Client: My target is a DUF234 domain-containing protein from Bacteroides cellulosilyticus, possibly just one domain of it, and my binder is a 94-residue minibinder.

Target sequence: MDFYFHFAVPNRSLIELGRSTFVTDSIRSQFSRYVSAWWVKLCRQAVSGGEIGGEMYNLAGRWWGNVSRDESIELDVVAESLDRKKLLVGECKWTEGEDADRLIYELTAKARKLPFLKRQEIVPALFLKQKPIHGNNALVITPQQIIDIIG

Starting design: GLTSEEKVERMMLRGFIFQVLNGGDFSELFSLMNLSESGKEYIVSVLKEFVKSKDSITESEIKSMKRILKNALGLSDSEAEKKVEEIIEEVRNN

Here is the predicted structure of the unmutated complex.
């Protein structure tokens, strides 16, 4: 079975109707947001429902808020470990070829700014469509691990 | 069998179908999907699951099923209407 998310490319009939560029951009943006939202939803379900990186977590959620007067941040996944010693912070990408080292650096920097952060160990996690080609120290969660928990 | 990536994509597709069935008007997004024949069959199977889960299907839900079929399978209005009837009849006879 093959189900493929594909950004529509305007065909010649749509171009002839004079609507191809506007419709394509709007539809592609909606489609991209939908895919991202569902991937994040599945990742939160997996964090809430199973073991991630050898650790069990409480209910995972999104966090968005101001960390200063002129800065706000958003985290796709935030979950406290059951013993409350760790804070998992996650970035979810349904894309290929991500720079895992950069993502982890940025994710960790965001987490250190959280107004509710206590003395917990920050556990950065990347939820990616594919493992990065190059290794890193980060916890990388792939579709197989998600399916093993919620599938 | 399915790869883990394909299984996740099925979960995403299933979630989208139910959002449209629950009143979301995002059915045009199905036209962006490059669905194989097995992907189209999966859509039909999700619609059967929906019908099976309910004692009755509202007029609004029928309209949503038709919109999904038209956009995802490329059916005309009359073809989509007939397909909805076939889905309901098949589920009710099993």
């Amino acid at each position: 079975m093959d189900f493929y998310f594909h950004f529509a490319v305007p065909n010649r009939s749509l171009i002839e109707l004079g609507r191809s560029t506007f419709v394509t951009d709007s539809i592609r943006s909606q489609f991209s947001r939908y895919v991202s939202a569902w991937w994040v939803k599945l990742c939160r379900q997996a964090v809430s429902g199973g073991e991630i990186g050898g650790e069990m977590y409480n209910l995972a959620g999104r966090w968005w808020g101001n960390v200063s007067r002129d800065e706000s941040i958003e985290l796709d996944v935030v979950a406290e470990s059951l013993d409350r010693k760790k804070l998992l912070v996650g970035e979810c990408k349904w894309t290929e070829g991500e720079d895992a080292d950069r993502l982890i650096y940025e994710l960790t920097a965001k987490a250190r700014k959280l107004p509710f952060l206590k003395r917990q160990e920050i556990v950065p996690a990347l939820f990616l469509k594919q493992k990065p080609i190059h290794g890193n120290n980060a916890l990388v969660i792939t579709p197989q691990q998600i399916i093993d928990i919620i599938g | 069998g399915l790869t883990s990536e394909e299984k996740v994509e099925r979960m995403m597709l299933r979630g989208f179908i139910f959002q449209v069935l629950n009143g979301g008007d995002f059915s045009e997004l199905f036209s962006l999907m490059n669905l194989s024949e097995s992907g189209k069959e999966y859509i039909v199977s999700v619609l059967k699951e929906f019908v099976k889960s309910k004692d009755s299907i509202t007029e609004s839900e029928i309209k949503s099923m038709k919109r999904i079929l038209k956009n995802a399978l490329g059916l005309s209005d009359s073809e989509a209407e007939k397909k909805v009837e076939e889905i309901i009849e098949e589920v009710r006879n099993n």

How does the binder sit?

Consultant: All structures and binding effects here are computational predictions, with no experimental measurements behind them. The binder's first helix lays V8, M11 and M12 into a hydrophobic patch that includes the target's W38, W39, L42, W94 and I147. On the same helix, E5 and E9 flank the target's W94, and F16 meets its Y34. From the second helix, L29 and L32 cover the target's I27 and F31, and the loop that follows runs along the target's N-terminal stretch. This design is our first reference, and any variant predicted to improve on the reference replaces it.

Client: Does F16W make it a weaker binder?

Consultant: No, it is predicted to be a stronger one. F16 rests against the target's Y34 and makes a backbone hydrogen bond with it. Tryptophan loses that bond but keeps the Y34 contact and also reaches the target's F31, so the larger ring plausibly covers more of this aromatic surface. Nearby, the binder's M12 picks up the target's L42, while M11 loses the target's I147. F16W goes into the reference.

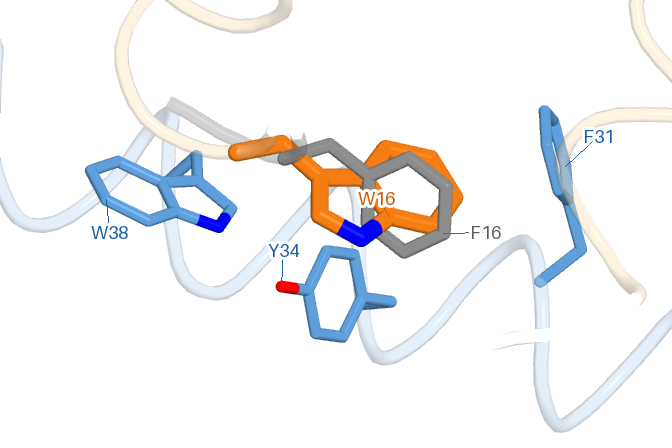
F16W beside the target's F31, Y34 and W38, with the old side chain in gray, the new one in orange and target residues in blue. Only one of the repeated predictions is pictured each time, with dashes for its possible hydrogen bonds; a bond that most other predictions lack is treated as absent in the text.

Client: Would you classify M33F as enhancing, neutral or detrimental?

Consultant: Detrimental to predicted affinity. Both side chains lie against the target's F31 from this loop position, but the pose shifts, and the binder's L32 gains the target's R28. A rigid ring may fit these surroundings less easily than flexible methionine, though the contacts show no clear cause. The reference keeps M33.

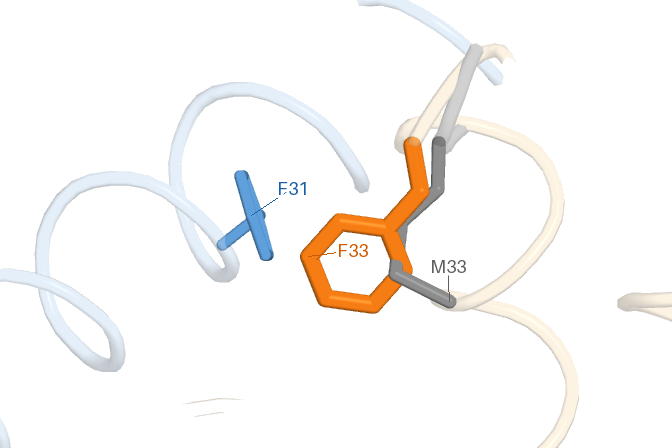
M33F next to the target's F31.

Client: What is the net effect of E9D?

Consultant: A net loss in predicted binding. E9 lies against the target's W94, whereas aspartate only grazes it. The charge is the same and the side chain is one methylene shorter, which suggests that reach matters here.

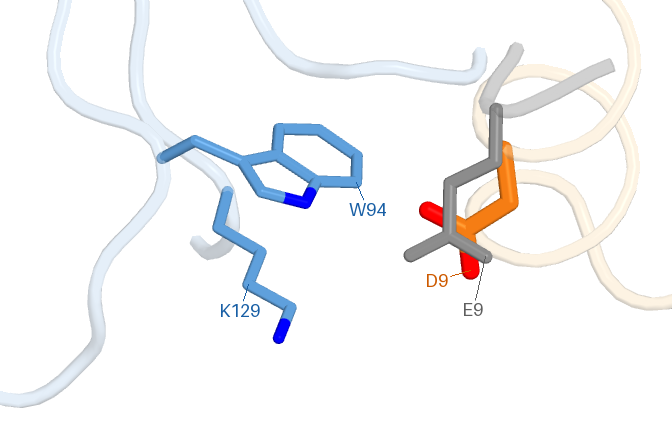
E9D with the target's W94 and K129.

Client: Gain, loss or no change from W16L+L32F?

Consultant: A predicted gain. Leucine at 16 gives up the target's F31, keeps Y34 and restores the backbone hydrogen bond to it. At 32, phenylalanine also leaves F31, settling against the target's F7, T24 and I27 and making a backbone-to-backbone hydrogen bond with its A8.

Elsewhere, the binder's S4 and M12 gain hydrogen bonds to the target's Q144 and Y34 respectively, while M11 loses the target's I150 and M12 loses its L42. The new ring may anchor the second helix better, but this variant alone cannot divide the credit between the mutations. Both carry forward.

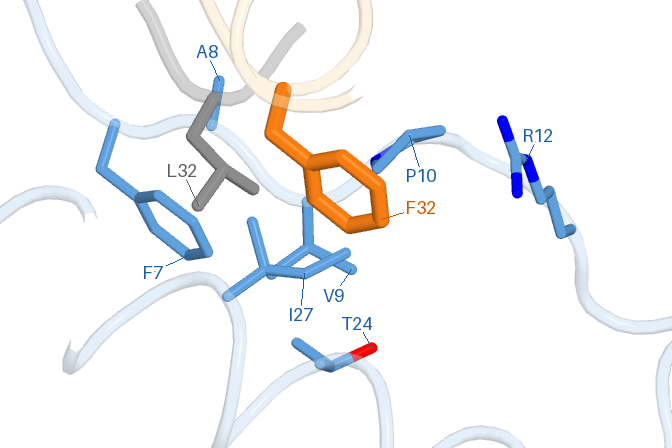
L32F among target residues including F7, A8, T24 and I27.

Client: Is R10G+M33S better, worse or the same as the reference?

Consultant: Worse, by prediction, and the binder adopts a different pose. M33 lies against the target's F5 and F31, but serine holds no lasting contact. R10 has no stable partner, and glycine only brushes the target's N11, L14 and F22 in the new arrangement. Removing a hydrophobic side chain from the loop could be responsible, as could putting a flexible glycine into a helix. We can't separate the two, and neither is kept.

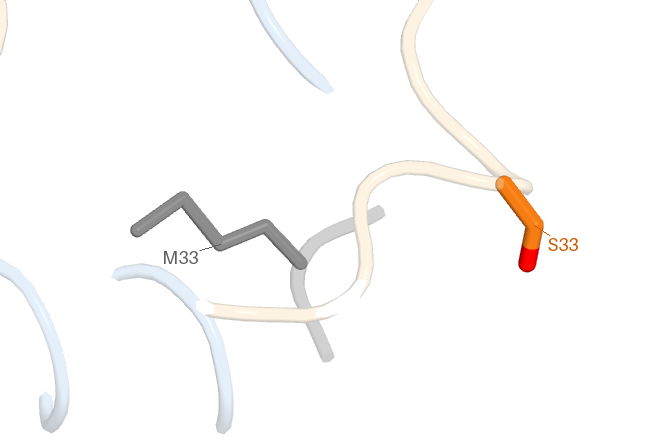
M33S, with the old binder laid onto the new pose and no target residue near enough to be drawn.

Client: Does E9A weaken binding?

Consultant: Yes, the predicted binding is far weaker. In this reference, E9 lies against the target's F5 and W94. With alanine, no reliable pose emerges, so there are no new contacts to describe. Presumably a methyl group cannot cover those rings as glutamate's longer side chain does, and the missing carboxylate may matter too.

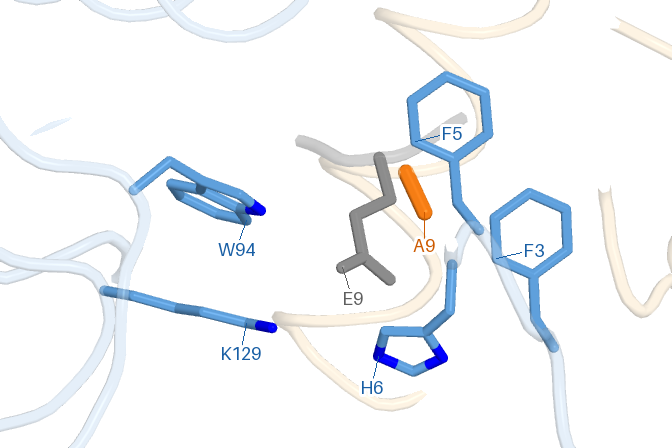
E9A laid onto the earlier design's pose, near the target's F3, F5, H6, W94 and K129.

Client: How would you classify F32L?

Consultant: As detrimental in the predictions. Leucine keeps the target's I27 and meets P10 and F31, but loses F7, T24 and the backbone bond to A8. Since this reverses just one half of the earlier double mutation, it shows that phenylalanine is favored here when L16 is present, probably because it fills the site more fully. F32 stays.

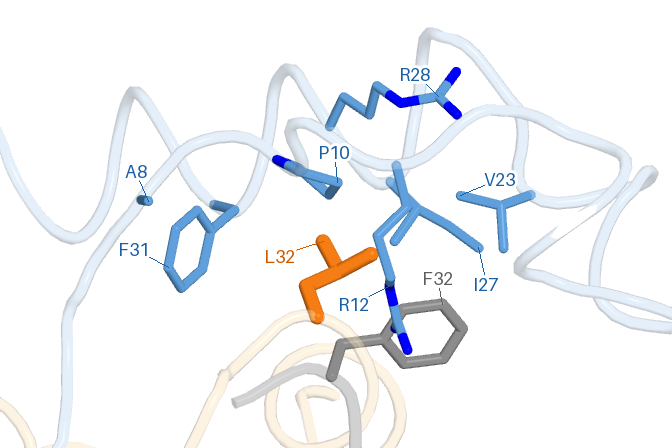
F32L with target residues including A8, P10, I27 and F31.

Client: What does E41K do to binding overall?

Consultant: It gives a predicted net loss. This position is on the binder's third helix, and neither glutamate nor lysine touches the target consistently. The binder's N34 gains the target's H6, while F32 loses the target's F7. The charge reversal might act indirectly, but the contacts don't settle why.

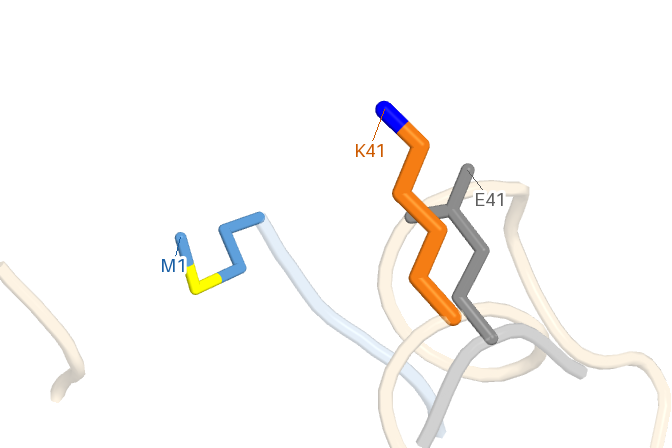
E41K and the target's M1.

Client: And E9V: gain, loss or no change?

Consultant: A large predicted loss. In place of glutamate's contacts with the target's F5 and W94, there is no trustworthy pose at all. Valine is hydrophobic, but it is short, and its branching suits helices poorly. With aspartate and alanine also faring worse, the position seems to need glutamate's length, perhaps together with its charge.

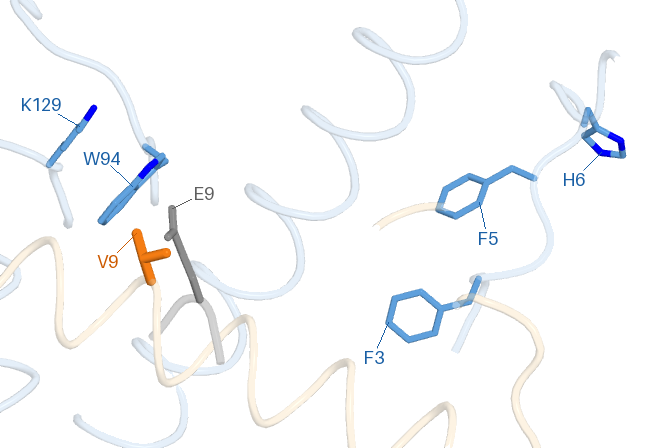
E9V near the target's F3, F5, H6, W94 and K129.

Client: How does L16K compare with the reference?

Consultant: It is predicted to be much worse. Lysine still touches the target's Y34, but the backbone hydrogen bond goes and the pose moves. The binder's Q19 gains the target's W38, while S4 loses its bond to the target's Q144 and M33 loses the target's F31. Tryptophan does well without that backbone bond, so the likelier problem is a charge on an aromatic surface that accepts hydrophobic residues.

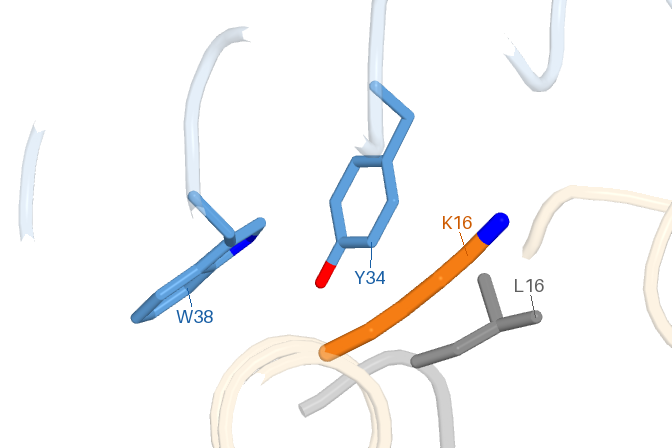
L16K beside the target's Y34 and W38.

Client: Does F32N make a weaker binder?

Consultant: Yes, a far weaker one in the model. Asparagine retains only the target's I27, losing F7, T24 and the backbone bond to A8. A small polar amide is probably a poor match for this largely nonpolar site. That fits leucine, which is smaller than phenylalanine but still hydrophobic, costing less.

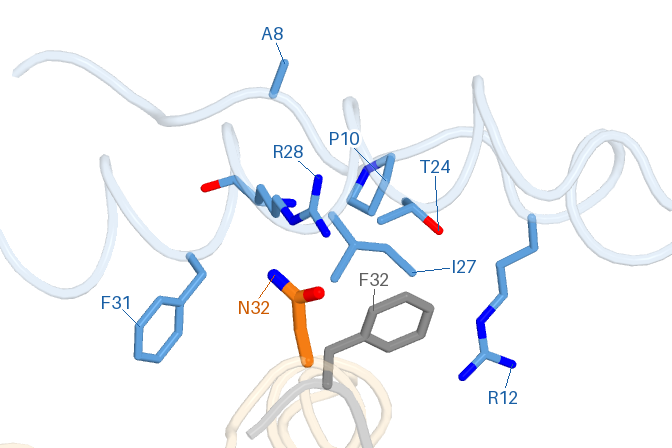
F32N with target residues including A8, T24, I27 and F31.

Client: Is E5D enhancing, neutral or detrimental?

Consultant: Strongly detrimental, the predictions say. E5 rests against the target's W94 and K129, forms a salt bridge with K129 and hydrogen-bonds to Q130, despite the like charge of the target's E96 nearby. Aspartate yields no dependable pose. The shorter side chain probably cannot bring its carboxylate to the same partners, and it also favors a helix less.

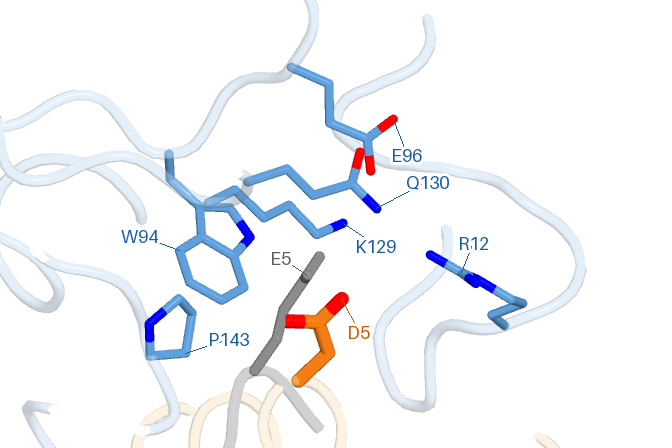
E5D with target residues including W94, E96, K129 and Q130.

Client: What is the net effect of R10K?

Consultant: A net loss in computed binding. Neither arginine nor lysine keeps a regular contact with the target, and the positive charge is preserved. The binder's N34 picks up the target's H6, but the contacts leave the loss unexplained. R10 remains.

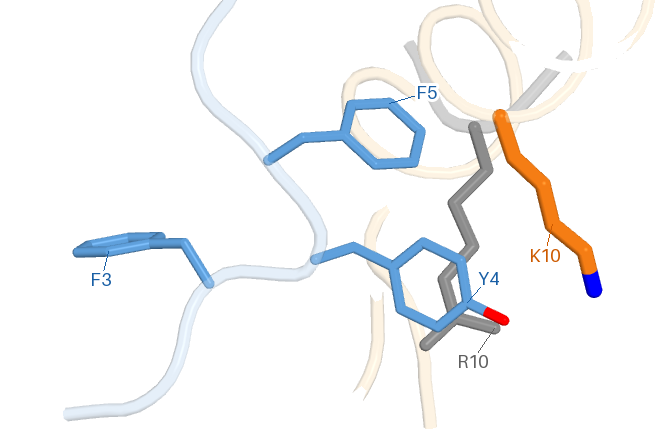
R10K near the target's F3, Y4 and F5.

Client: Gain, loss or no change from S36N?

Consultant: A predicted loss. In the binder's loop, S36 only skims the target's D2 and Y4. Asparagine sits against D2 and hydrogen-bonds to its backbone, so an added bond does not guarantee a better design. Serine may suit the turn into the third helix better, though the contacts themselves offer no explanation.

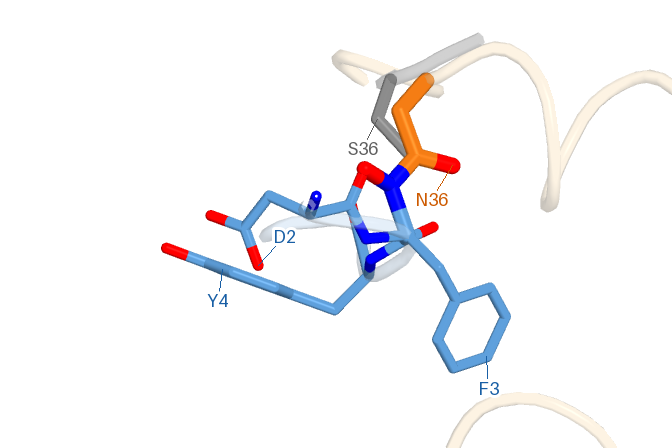
S36N with the target's D2, F3 and Y4.

Client: Is L13Q better, worse or the same?

Consultant: Far worse in predicted binding. L13, on the first helix, lies against the target's F5, while glutamine finds no lasting partner and the pose shifts. The binder's M11, L29 and F32 gain the target's I150, Y34 and R28 respectively, but S4 loses its bond to the target's Q144 and F32 loses the target's F7. Leucine's nonpolar surface appears to help seat the helix in a way that an amide cannot.

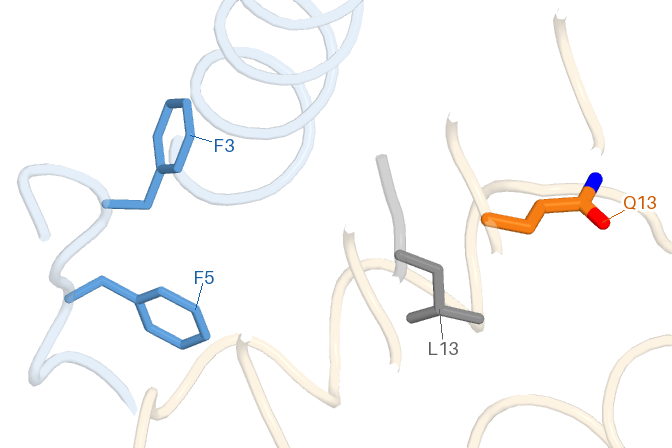
L13Q beside the target's F3 and F5.

Client: Does M33F weaken binding on the present reference?

Consultant: No, here it is predicted to strengthen it. Methionine touches the target's F5 and F31, while phenylalanine keeps only F31 and the pose shifts. The binder's S4 gains the target's I147, L29 gains its Y34, and F32 trades the target's F7 for R28.

The same mutation is unfavorable alongside W16 and L32, so its effect depends on its neighbors. With L16 and F32, the ring may let both helices settle more snugly against the target. M33F joins the reference.

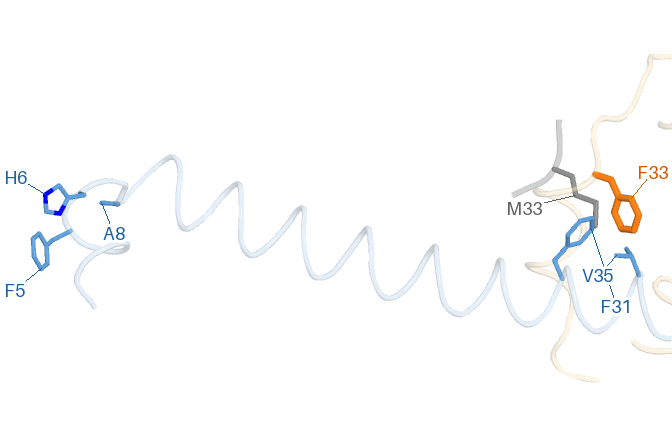
M33F with the target's F5, H6, A8, F31 and V35.

Client: Which design comes out best overall?

Consultant: That last variant, which is F16L+L32F+M33F relative to the start. It is predicted to bind far better than the starting design, and its interface is modelled with confidence.

Final design: GLTSEEKVERMMLRGLIFQVLNGGDFSELFSFFNLSESGKEYIVSVLKEFVKSKDSITESEIKSMKRILKNALGLSDSEAEKKVEEIIEEVRNN

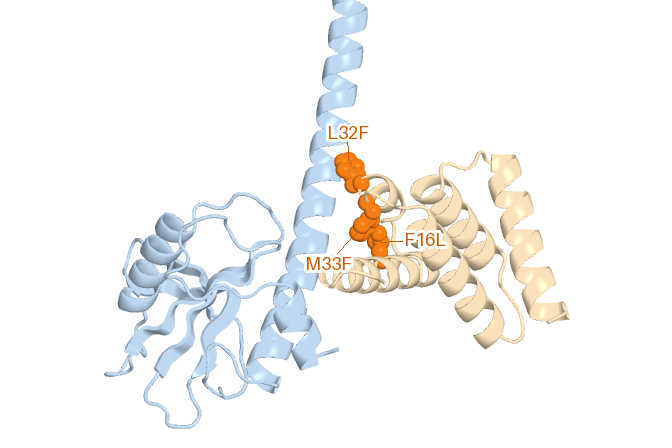
The whole final complex, with the target in pale blue, the binder in pale orange and the side chains that differ from the start as orange spheres.

Client: So what does this target want from a binder?

Consultant: The predictions favor two hydrophobic anchors with polar contacts at one edge. On the binder's first helix, V8, M11 and M12 fill the patch around the target's W38, W39, L42 and W94, although no variant tests them. Position 16 wants a hydrophobic side chain against the target's Y34. At the second anchor, L29, F32 and F33 gather around the target's F31, with F32 also covering its T24, I27 and R28. Phenylalanine is the preferred residue of those tried at 32, and it helps at 33 in the company of L16 and F32.

At the edge, the predictions favor a full-length glutamate at 5 to pair with the target's K129, while S4 hydrogen-bonds to its Q144. E9 and L13 are also worth keeping, even though neither is among the final pose's main contacts.

They argue most strongly against shortening the glutamates at 5 and 9, and against polar or charged side chains at 13, 16 and 32. Even R10, S36 and E41, which make little contact, are best left alone on this evidence.